Mutating a nanobody against a bacterial acylphosphatase

The target, a bacterial acylphosphatase: MQDGPRTSLQARIQGRVQGVGFRFFVLREARGLGLTGTVANRPDGSVEVKAAGGREALEELLGRLRRGPTLSRVDHVEVQWDIPLPDMSEFTIEF

The starting nanobody binder, numbered sequentially along its chain: QVQLQESGGGLVQAGGSLRLSCAASGNVFANNDTGWYRQAPGKEREFVAAILPGGIVFYADSVKGRFTISRDNAKNTVYLQMNSLKPEDTAVYYCASNYGKYWGQGTQVTVSS

Folding the sequences together gives this model.
Amino acid sequence: MQDGPRTSLQARIQGRVQGVGFRFFVLREARGLGLTGTVANRPDGSVEVKAAGGREALEELLGRLRRGPTLSRVDHVEVQWDIPLPDMSEFTIEF
Amino acid sequence: QVQLQESGGGLVQAGGSLRLSCAASGNVFANNDTGWYRQAPGKEREFVAAILPGGIVFYADSVKGRFTISRDNAKNTVYLQMNSLKPEDTAVYYCASNYGKYWGQGTQVTVSS
């Protein structure tokens, strides 16, 4: 069995992104792309996504985060690549 | 064709309960999330609860412990059981699918004190 290269990112999404189903949107999109990681609301009103998987899938996720669900307004997405993340077997919502 | 139809709204006193139903035509719920959103007068529409095809549920903090979302696959219907209702829950409640791509017409819930 061969481990392929994996990468990771952390994104912070600012805008009208809490109270609009954003974490649920991220959960569904990330799982559909085969990614692992977490999504959480932050006290400053932002949403934080930590994701790991293939580079192409992560770039696709970022595009979807910049759009967001229908009721959201995404003003800014800050991204850091190649961050250390624990091994995760699925994508979940953190509180 | 995809159509979502809410029912079960009404007037209820604080502390009471209502069960909302969202019936879908077609095979919407098998392949999509389904959720409930609400809009109070003069406010922006907000997320209430959602259920994924695999059964994972998620709730807004303001309704956790009081509201329960469920799905009946045989009836192609999603329910929102609302308990311990407060005047602040007064709103038009909308059923939506595919993270807000498809919407129902809404059902009014009014909670009097």
């Amino acid at each position: 069995m061969q481990d392929g290269p994996r990468t990771s990112l952390q994104a912070r999404i600012q805008g009208r992104v809490q109270g609009v189903g954003f974490r649920f949107f991220v959960l569904r999109e990330a799982r559909g792309l085969g990614l692992t990681g977490t999504v959480a609301n932050r006290p400053d009103g932002s949403v934080e996504v930590k994701a790991a998987g293939g580079r192409e899938a992560l770039e696709e996720l970022l595009g979807r985060l910049r759009r967001g669900p229908t009721l959201s307004r995404v003003d800014h997405v800050e991204v850091q690549w190649d961050i250390p993340l624990p091994d995760m077997s699925e994508f979940t919502i953190e509180f | 064709q995809v159509q979502l139809q809410e029912s079960g709204g009404g007037l209820v006193q604080a502390g009471g309960s209502l069960r909302l139903s969202c019936a879908a035509s077609g095979n919407v719920f098998a392949n999509n999330d389904t959720g409930w959103y609400r809009q109070a007068p003069g406010k922006e529409r907000e997320f209430v609860a959602a259920i994924l095809p695999g059964g994972i549920v998620f709730y807004a903090d303001s309704v956790k412990g009081r509201f329960t979302i469920s799905r009946d696959n045989a009836k192609n219907t999603v329910y929102l059981q609302m308990n311990s209702l407060k005047p602040e829950d007064t709103a038009v409640y909308y059923c939506a699918s595919n993270y807000g791509k498809y919407w129902g017409q809404g059902t009014q819930v009014t909670v009097s004190s």

Every binding outcome here is a prediction drawn from computed structures of the complex, and nothing has been measured.

What does Y99F, in the binder's CDR3, do to the starting design?

Prediction: The mutant is more likely to bind, by the model, and becomes the running best. Tyr99 lay against the target's Phe25 and Arg28. Phe99 keeps both, adds Phe24 and Pro69, and hydrogen bonds through its backbone to Thr70, although binder Asp33 loses touch with Phe24. Without the hydroxyl, the ring probably settles better among these largely nonpolar neighbors.

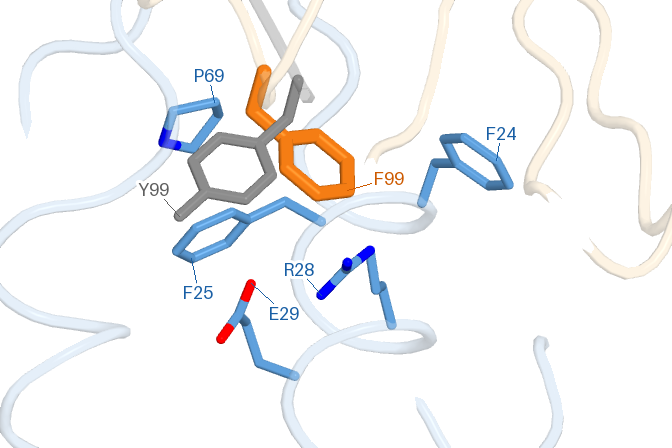
Y99F with target Phe24, Phe25, Arg28, Glu29 and Pro69, showing the old side chain in gray, the new one in orange and target residues in blue. These views use one predicted model apiece and draw its polar contacts as dashes; the description keeps to bonds found in a majority of the models.

What happens with I51V, in CDR2?

Prediction: This mutation is advantageous in the model and is carried forward. Binder Ile51 only grazes the target's Phe24, and the shorter Val51 does the same, so the contacts do not explain the gain.

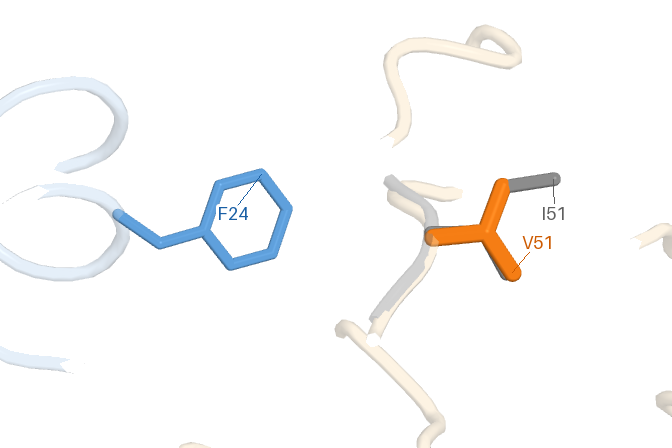
I51V beside target Phe24.

How does F99Y, which restores the hydroxyl, compare with the running best?

Prediction: It is much less likely to bind, by the model, so Phe99 stays. Tyr99 keeps the phenylalanine's contacts and adds hydrogen bonds to target Arg28 and Glu29, while binder Asp33 gains contact with Phe24 and a salt bridge to Arg28. Binder Gly100, however, loses its backbone hydrogen bond to Thr70. The new bonds may not repay the cost of taking a hydroxyl out of water and disturbing the loop.

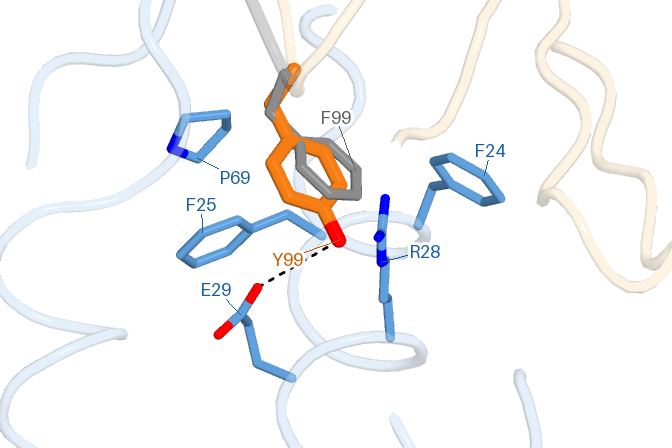
F99Y with target Phe24, Phe25, Arg28, Glu29 and Pro69.

What about F99I, which trades the ring for a branched hydrocarbon?

Prediction: The change is expected to be damaging and is dropped. Ile99 still meets the target's Phe25, Arg28 and Pro69, but loses Phe24 and the backbone-to-backbone bond with Thr70. Elsewhere, binder Asp33 gains Phe24 and the Arg28 salt bridge, and Ile56 leans on Arg31, without making up the difference. A flat ring seems to fit here in a way that nonpolar bulk alone does not.

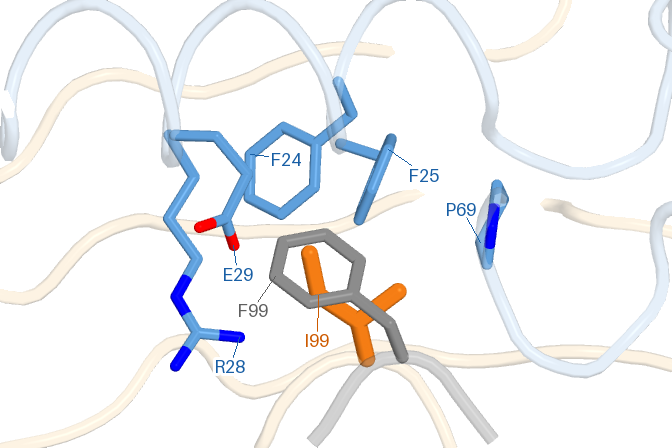
F99I with target Phe24, Phe25, Arg28, Glu29 and Pro69.

What follows from I56G, in CDR2?

Prediction: Binding becomes far less likely, by the model, and Ile56 is kept. The isoleucine lightly brushes target Phe24, Leu27 and Arg31, whereas the glycine mutant cannot be placed reliably on the target. Losing even this thin cover may matter, and glycine may also loosen the loop.

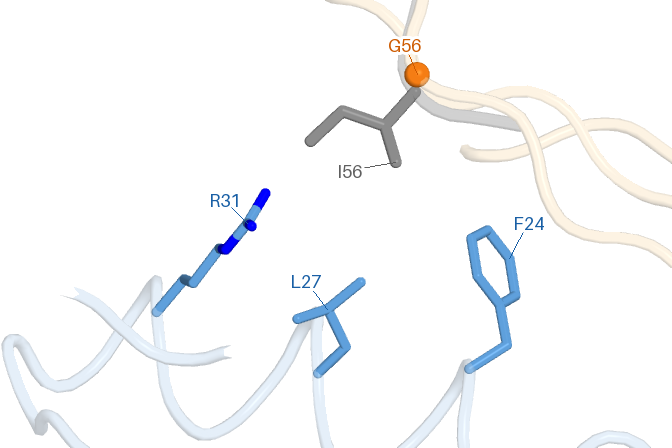
I56G with target Phe24, Leu27 and Arg31.

How does the design respond to L52M, also in CDR2?

Prediction: The model finds it severely damaging, and the running best stands. Binder Leu52 rests against the target's Phe24 and Arg28, and Met52 reaches Leu27 as well. The added contact does not explain the loss, but a longer, more flexible chain may crowd this part of the target helix.

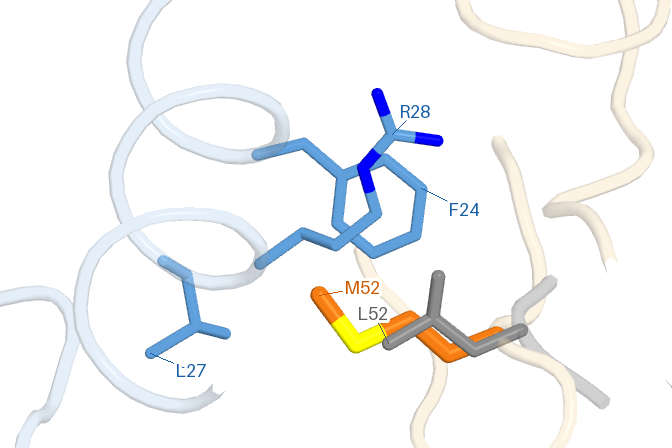
L52M with target Phe24, Leu27 and Arg28.

What is the effect of V51F?

Prediction: This mutant is far less likely to bind, by the model, and Val51 remains. Phe51 skims target Phe24 just as valine did, while binder Asp33 gains the Arg28 salt bridge and Phe47 gains contact with Phe24. Nothing there accounts for the decline. Position 51 usually points into a nanobody's core, where a large ring could strain the fold.

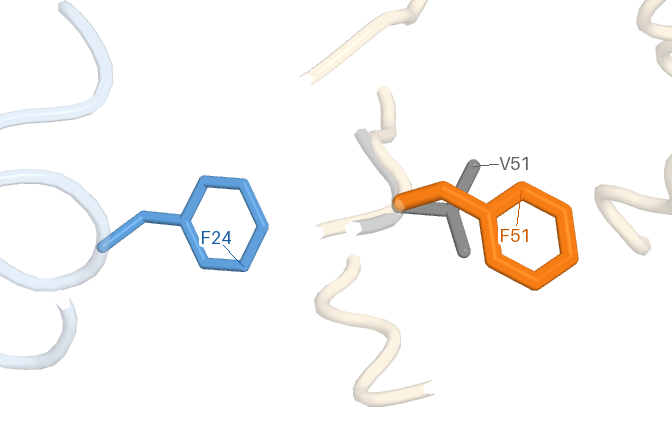
V51F beside target Phe24.

What does the next step, L52S, bring?

Prediction: It is predicted to be advantageous, and Ser52 joins the running best. Serine gives up leucine's contact with target Phe24 but still meets Arg28. Binder Asp33 now lies against both of those residues and forms a salt bridge with Arg28. Taken with the methionine result, this suggests that a small side chain leaves room for the aspartate and arginine to pair well.

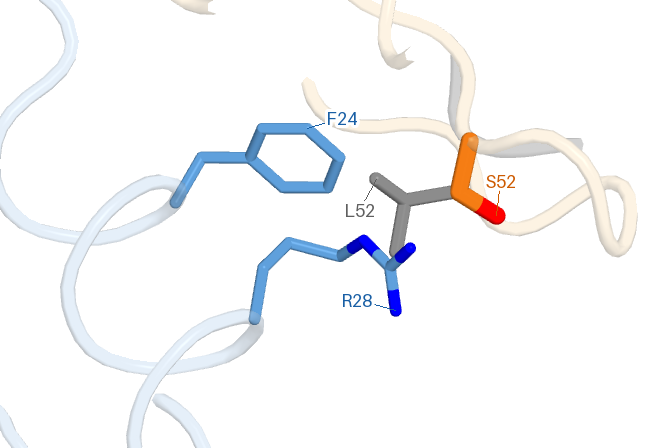
L52S with target Phe24 and Arg28.

How does I56T fare?

Prediction: The mutation is tolerated in the model, with about the same outcome, and the running best keeps Ile56. Thr56 makes the same glancing contacts with the target's Phe24, Leu27 and Arg31. Threonine shares isoleucine's branching near the backbone and may preserve enough of its shape.

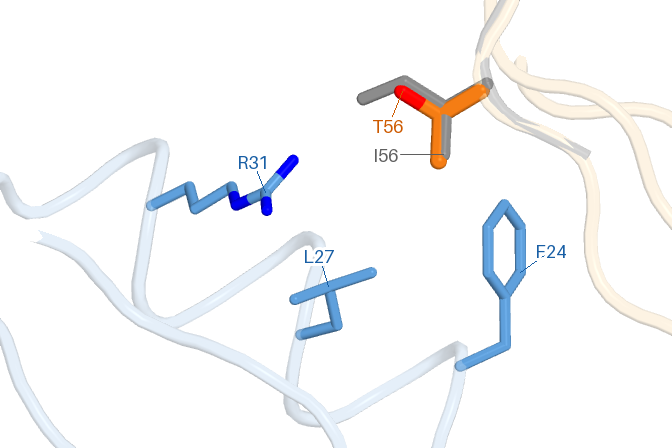
I56T with target Phe24, Leu27 and Arg31.

What happens when V51I and I56L are made together?

Prediction: The double mutant is more likely to bind, by the model, and both mutations are carried forward. Position 51, back to its starting isoleucine, still only grazes target Phe24. Leu56 sits firmly against Phe24 and Leu27, where Ile56 was loose, and binder Asp33 loses its Phe24 contact. Leucine's shape plausibly suits this nonpolar patch, but neither mutation was tested alone on this design, so neither can take the credit.

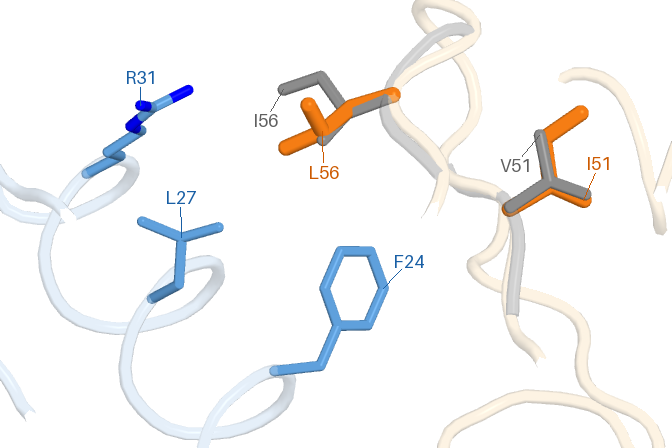
V51I and I56L with target Phe24, Leu27 and Arg31.

Where does L56A lead?

Prediction: It is predicted to be highly damaging, so Leu56 stays. Ala56 no longer reaches the target's Phe24 or Leu27 and holds no lasting contact, although binder Asp33 regains Phe24. Together with the glycine and threonine results, this suggests that the position needs a side chain large enough to touch the helix.

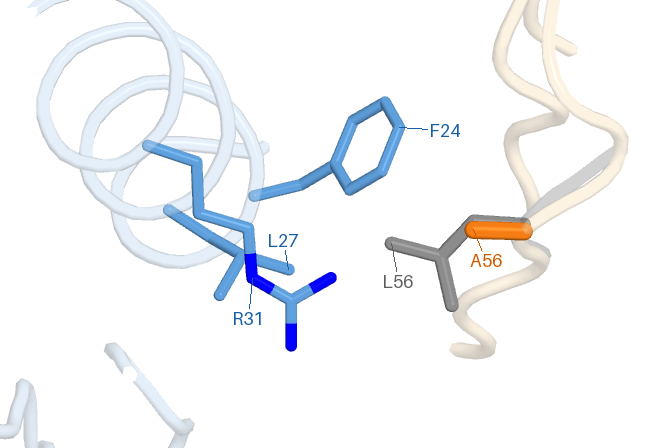
L56A with target Phe24, Leu27 and Arg31.

What comes of G55D, one position along in CDR2?

Prediction: The mutant is about as likely to bind as the running best, by the model, and is not adopted. Neither Gly55 nor Asp55 makes sustained contact with the target. The new charge presumably faces water, where it gains and costs little.

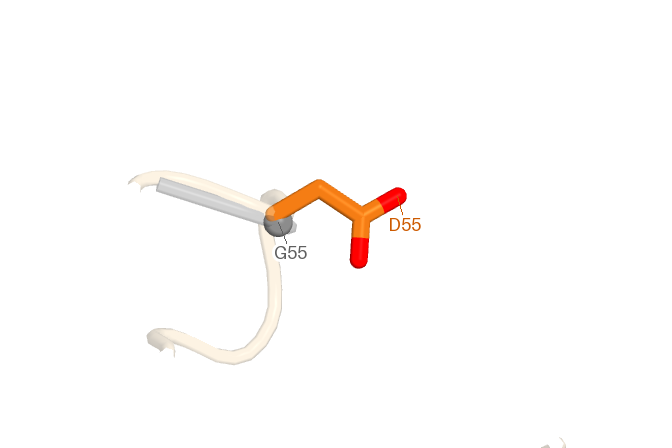
G55D, with no target residue close enough to be drawn.

What does F29S do in CDR1?

Prediction: The model rates this step as advantageous, and Ser29 enters the running best. Binder position 29 has no stable contact with the target before or after, so the interface offers no explanation. An indirect effect on the loop, which leads to Asp33, is possible.

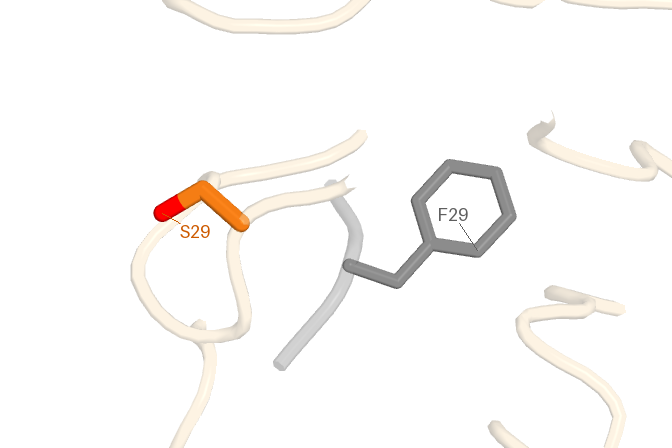
F29S, with the old binder laid onto the new pose and no target residue close enough to be drawn.

How does the design take D33S, also in CDR1?

Prediction: It is much less likely to bind, by the model, and Asp33 is retained. The aspartate lies against target Arg28 and forms a salt bridge with it. With serine, the model finds no dependable arrangement of the complex, probably because a short, neutral side chain cannot balance the arginine's charge.

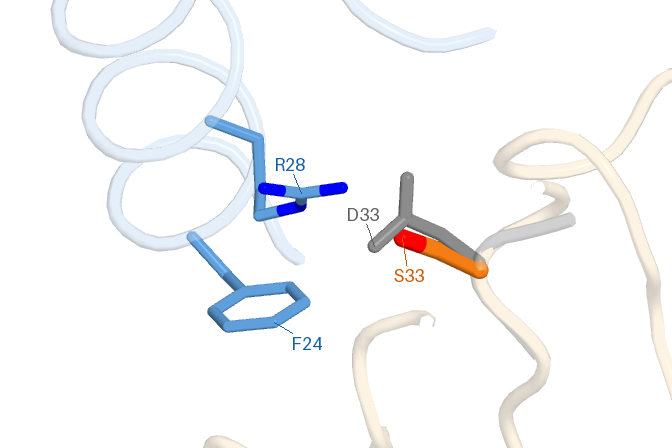
D33S laid onto the earlier design's pose, with target Phe24 and Arg28.

And what of D33F, which puts an aromatic ring there?

Prediction: This too is predicted to be very damaging and is set aside. Phenylalanine could in principle stack with the target's Arg28 or Phe24, but the mutant's placement is again uncertain. Bulk apparently cannot stand in for the aspartate's charge.

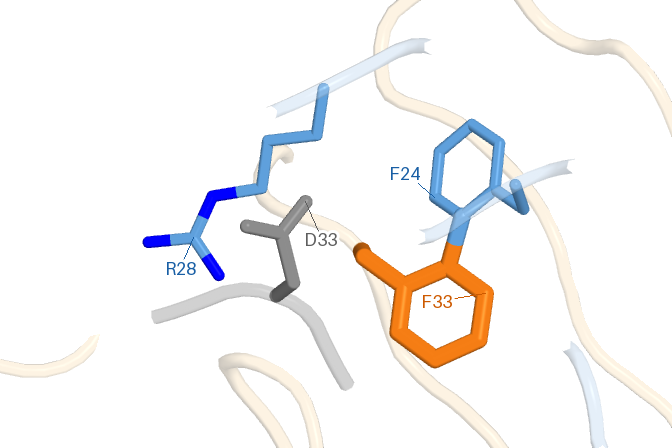
D33F with target Phe24 and Arg28.

How does F99Q turn out?

Prediction: Binding is far less likely, by the model, and Phe99 stays. Gln99 keeps target Phe25 and a backbone hydrogen bond to Thr70, but loses Phe24, Arg28, Pro69 and the backbone-to-backbone bond. Binder Asp33 picks up Phe24. A flexible, polar amide seems a poor replacement for a ring on this surface.

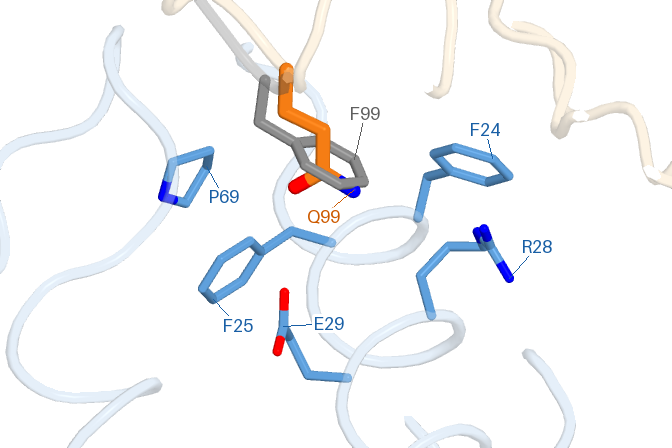
F99Q with target Phe24, Phe25, Arg28, Glu29 and Pro69.

What results from D33E, which lengthens the acidic side chain?

Prediction: The mutation is expected to be strongly damaging, and the running best is unchanged. Glu33 only brushes target Phe24 and Arg28 and forms no salt bridge, while binder Pro53 comes against Arg28. The extra carbon probably puts the carboxylate out of position, so reach appears to matter as well as charge.

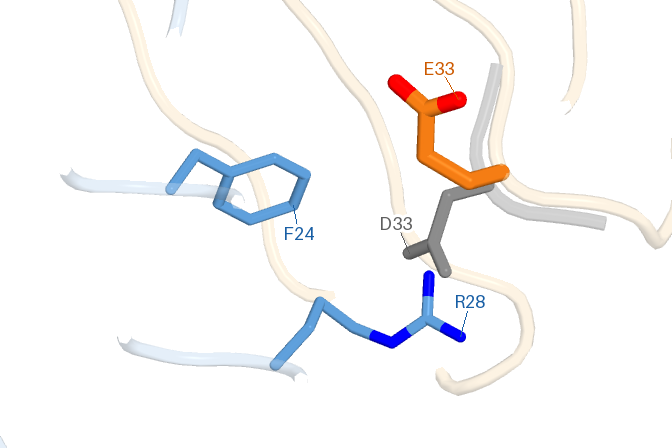
D33E with target Phe24 and Arg28.

Which design comes out best overall?

It carries F29S, L52S, I56L and Y99F, with position 51 back at isoleucine. By the model, it is far more likely to bind than the starting design, and its interface is predicted with confidence.

Its sequence: QVQLQESGGGLVQAGGSLRLSCAASGNVSANNDTGWYRQAPGKEREFVAAISPGGLVFYADSVKGRFTISRDNAKNTVYLQMNSLKPEDTAVYYCASNFGKYWGQGTQVTVSS

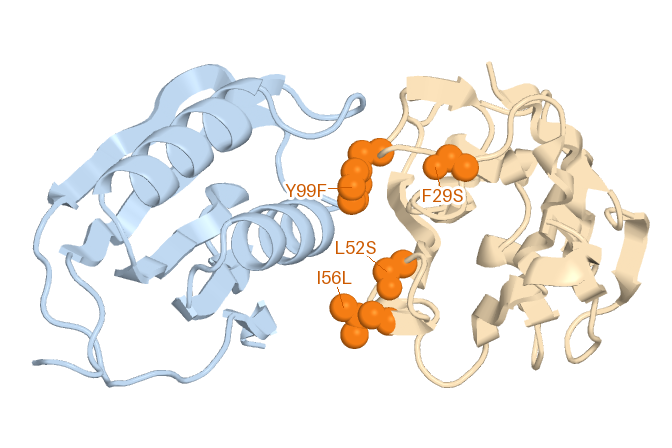
The whole final complex, with the target in pale blue, the binder in pale orange and side chains that differ from the start as orange spheres.

What does this target want from a binder?

The predictions favor close nonpolar cover around the target's Phe24 and Phe25, with a well-placed negative charge at Arg28. At binder position 99 they favor phenylalanine, which meets those residues and Pro69 while its backbone and that of Gly100 bond to Thr70. Position 33 calls for aspartate, position 52 for a small residue such as serine, and position 56 for a medium-sized one, with leucine against Phe24 in the best design. Serine is favored at 29 for unclear reasons.

The remaining contacts come from binder residues that were never mutated, so their preferences are untested. Ala50 touches target Phe24, and Phe58 lies against Arg23, Phe24, Ile93 and Phe95. In the framework, Tyr37, Arg45 and Trp103 surround Leu71, Glu44 forms a salt bridge with Arg16, and Phe47 covers Val20 and Gly21 while bonding through its backbone to Gly19.

The predictions argue against adding a hydroxyl or losing the ring at 99, replacing Asp33 even with glutamate, placing methionine at 52 or phenylalanine at 51, and shrinking 56 to alanine or glycine. They also caution against judging a mutation by its added contacts, since Tyr99 and Met52 both gain some and are still much less likely to bind, by the model.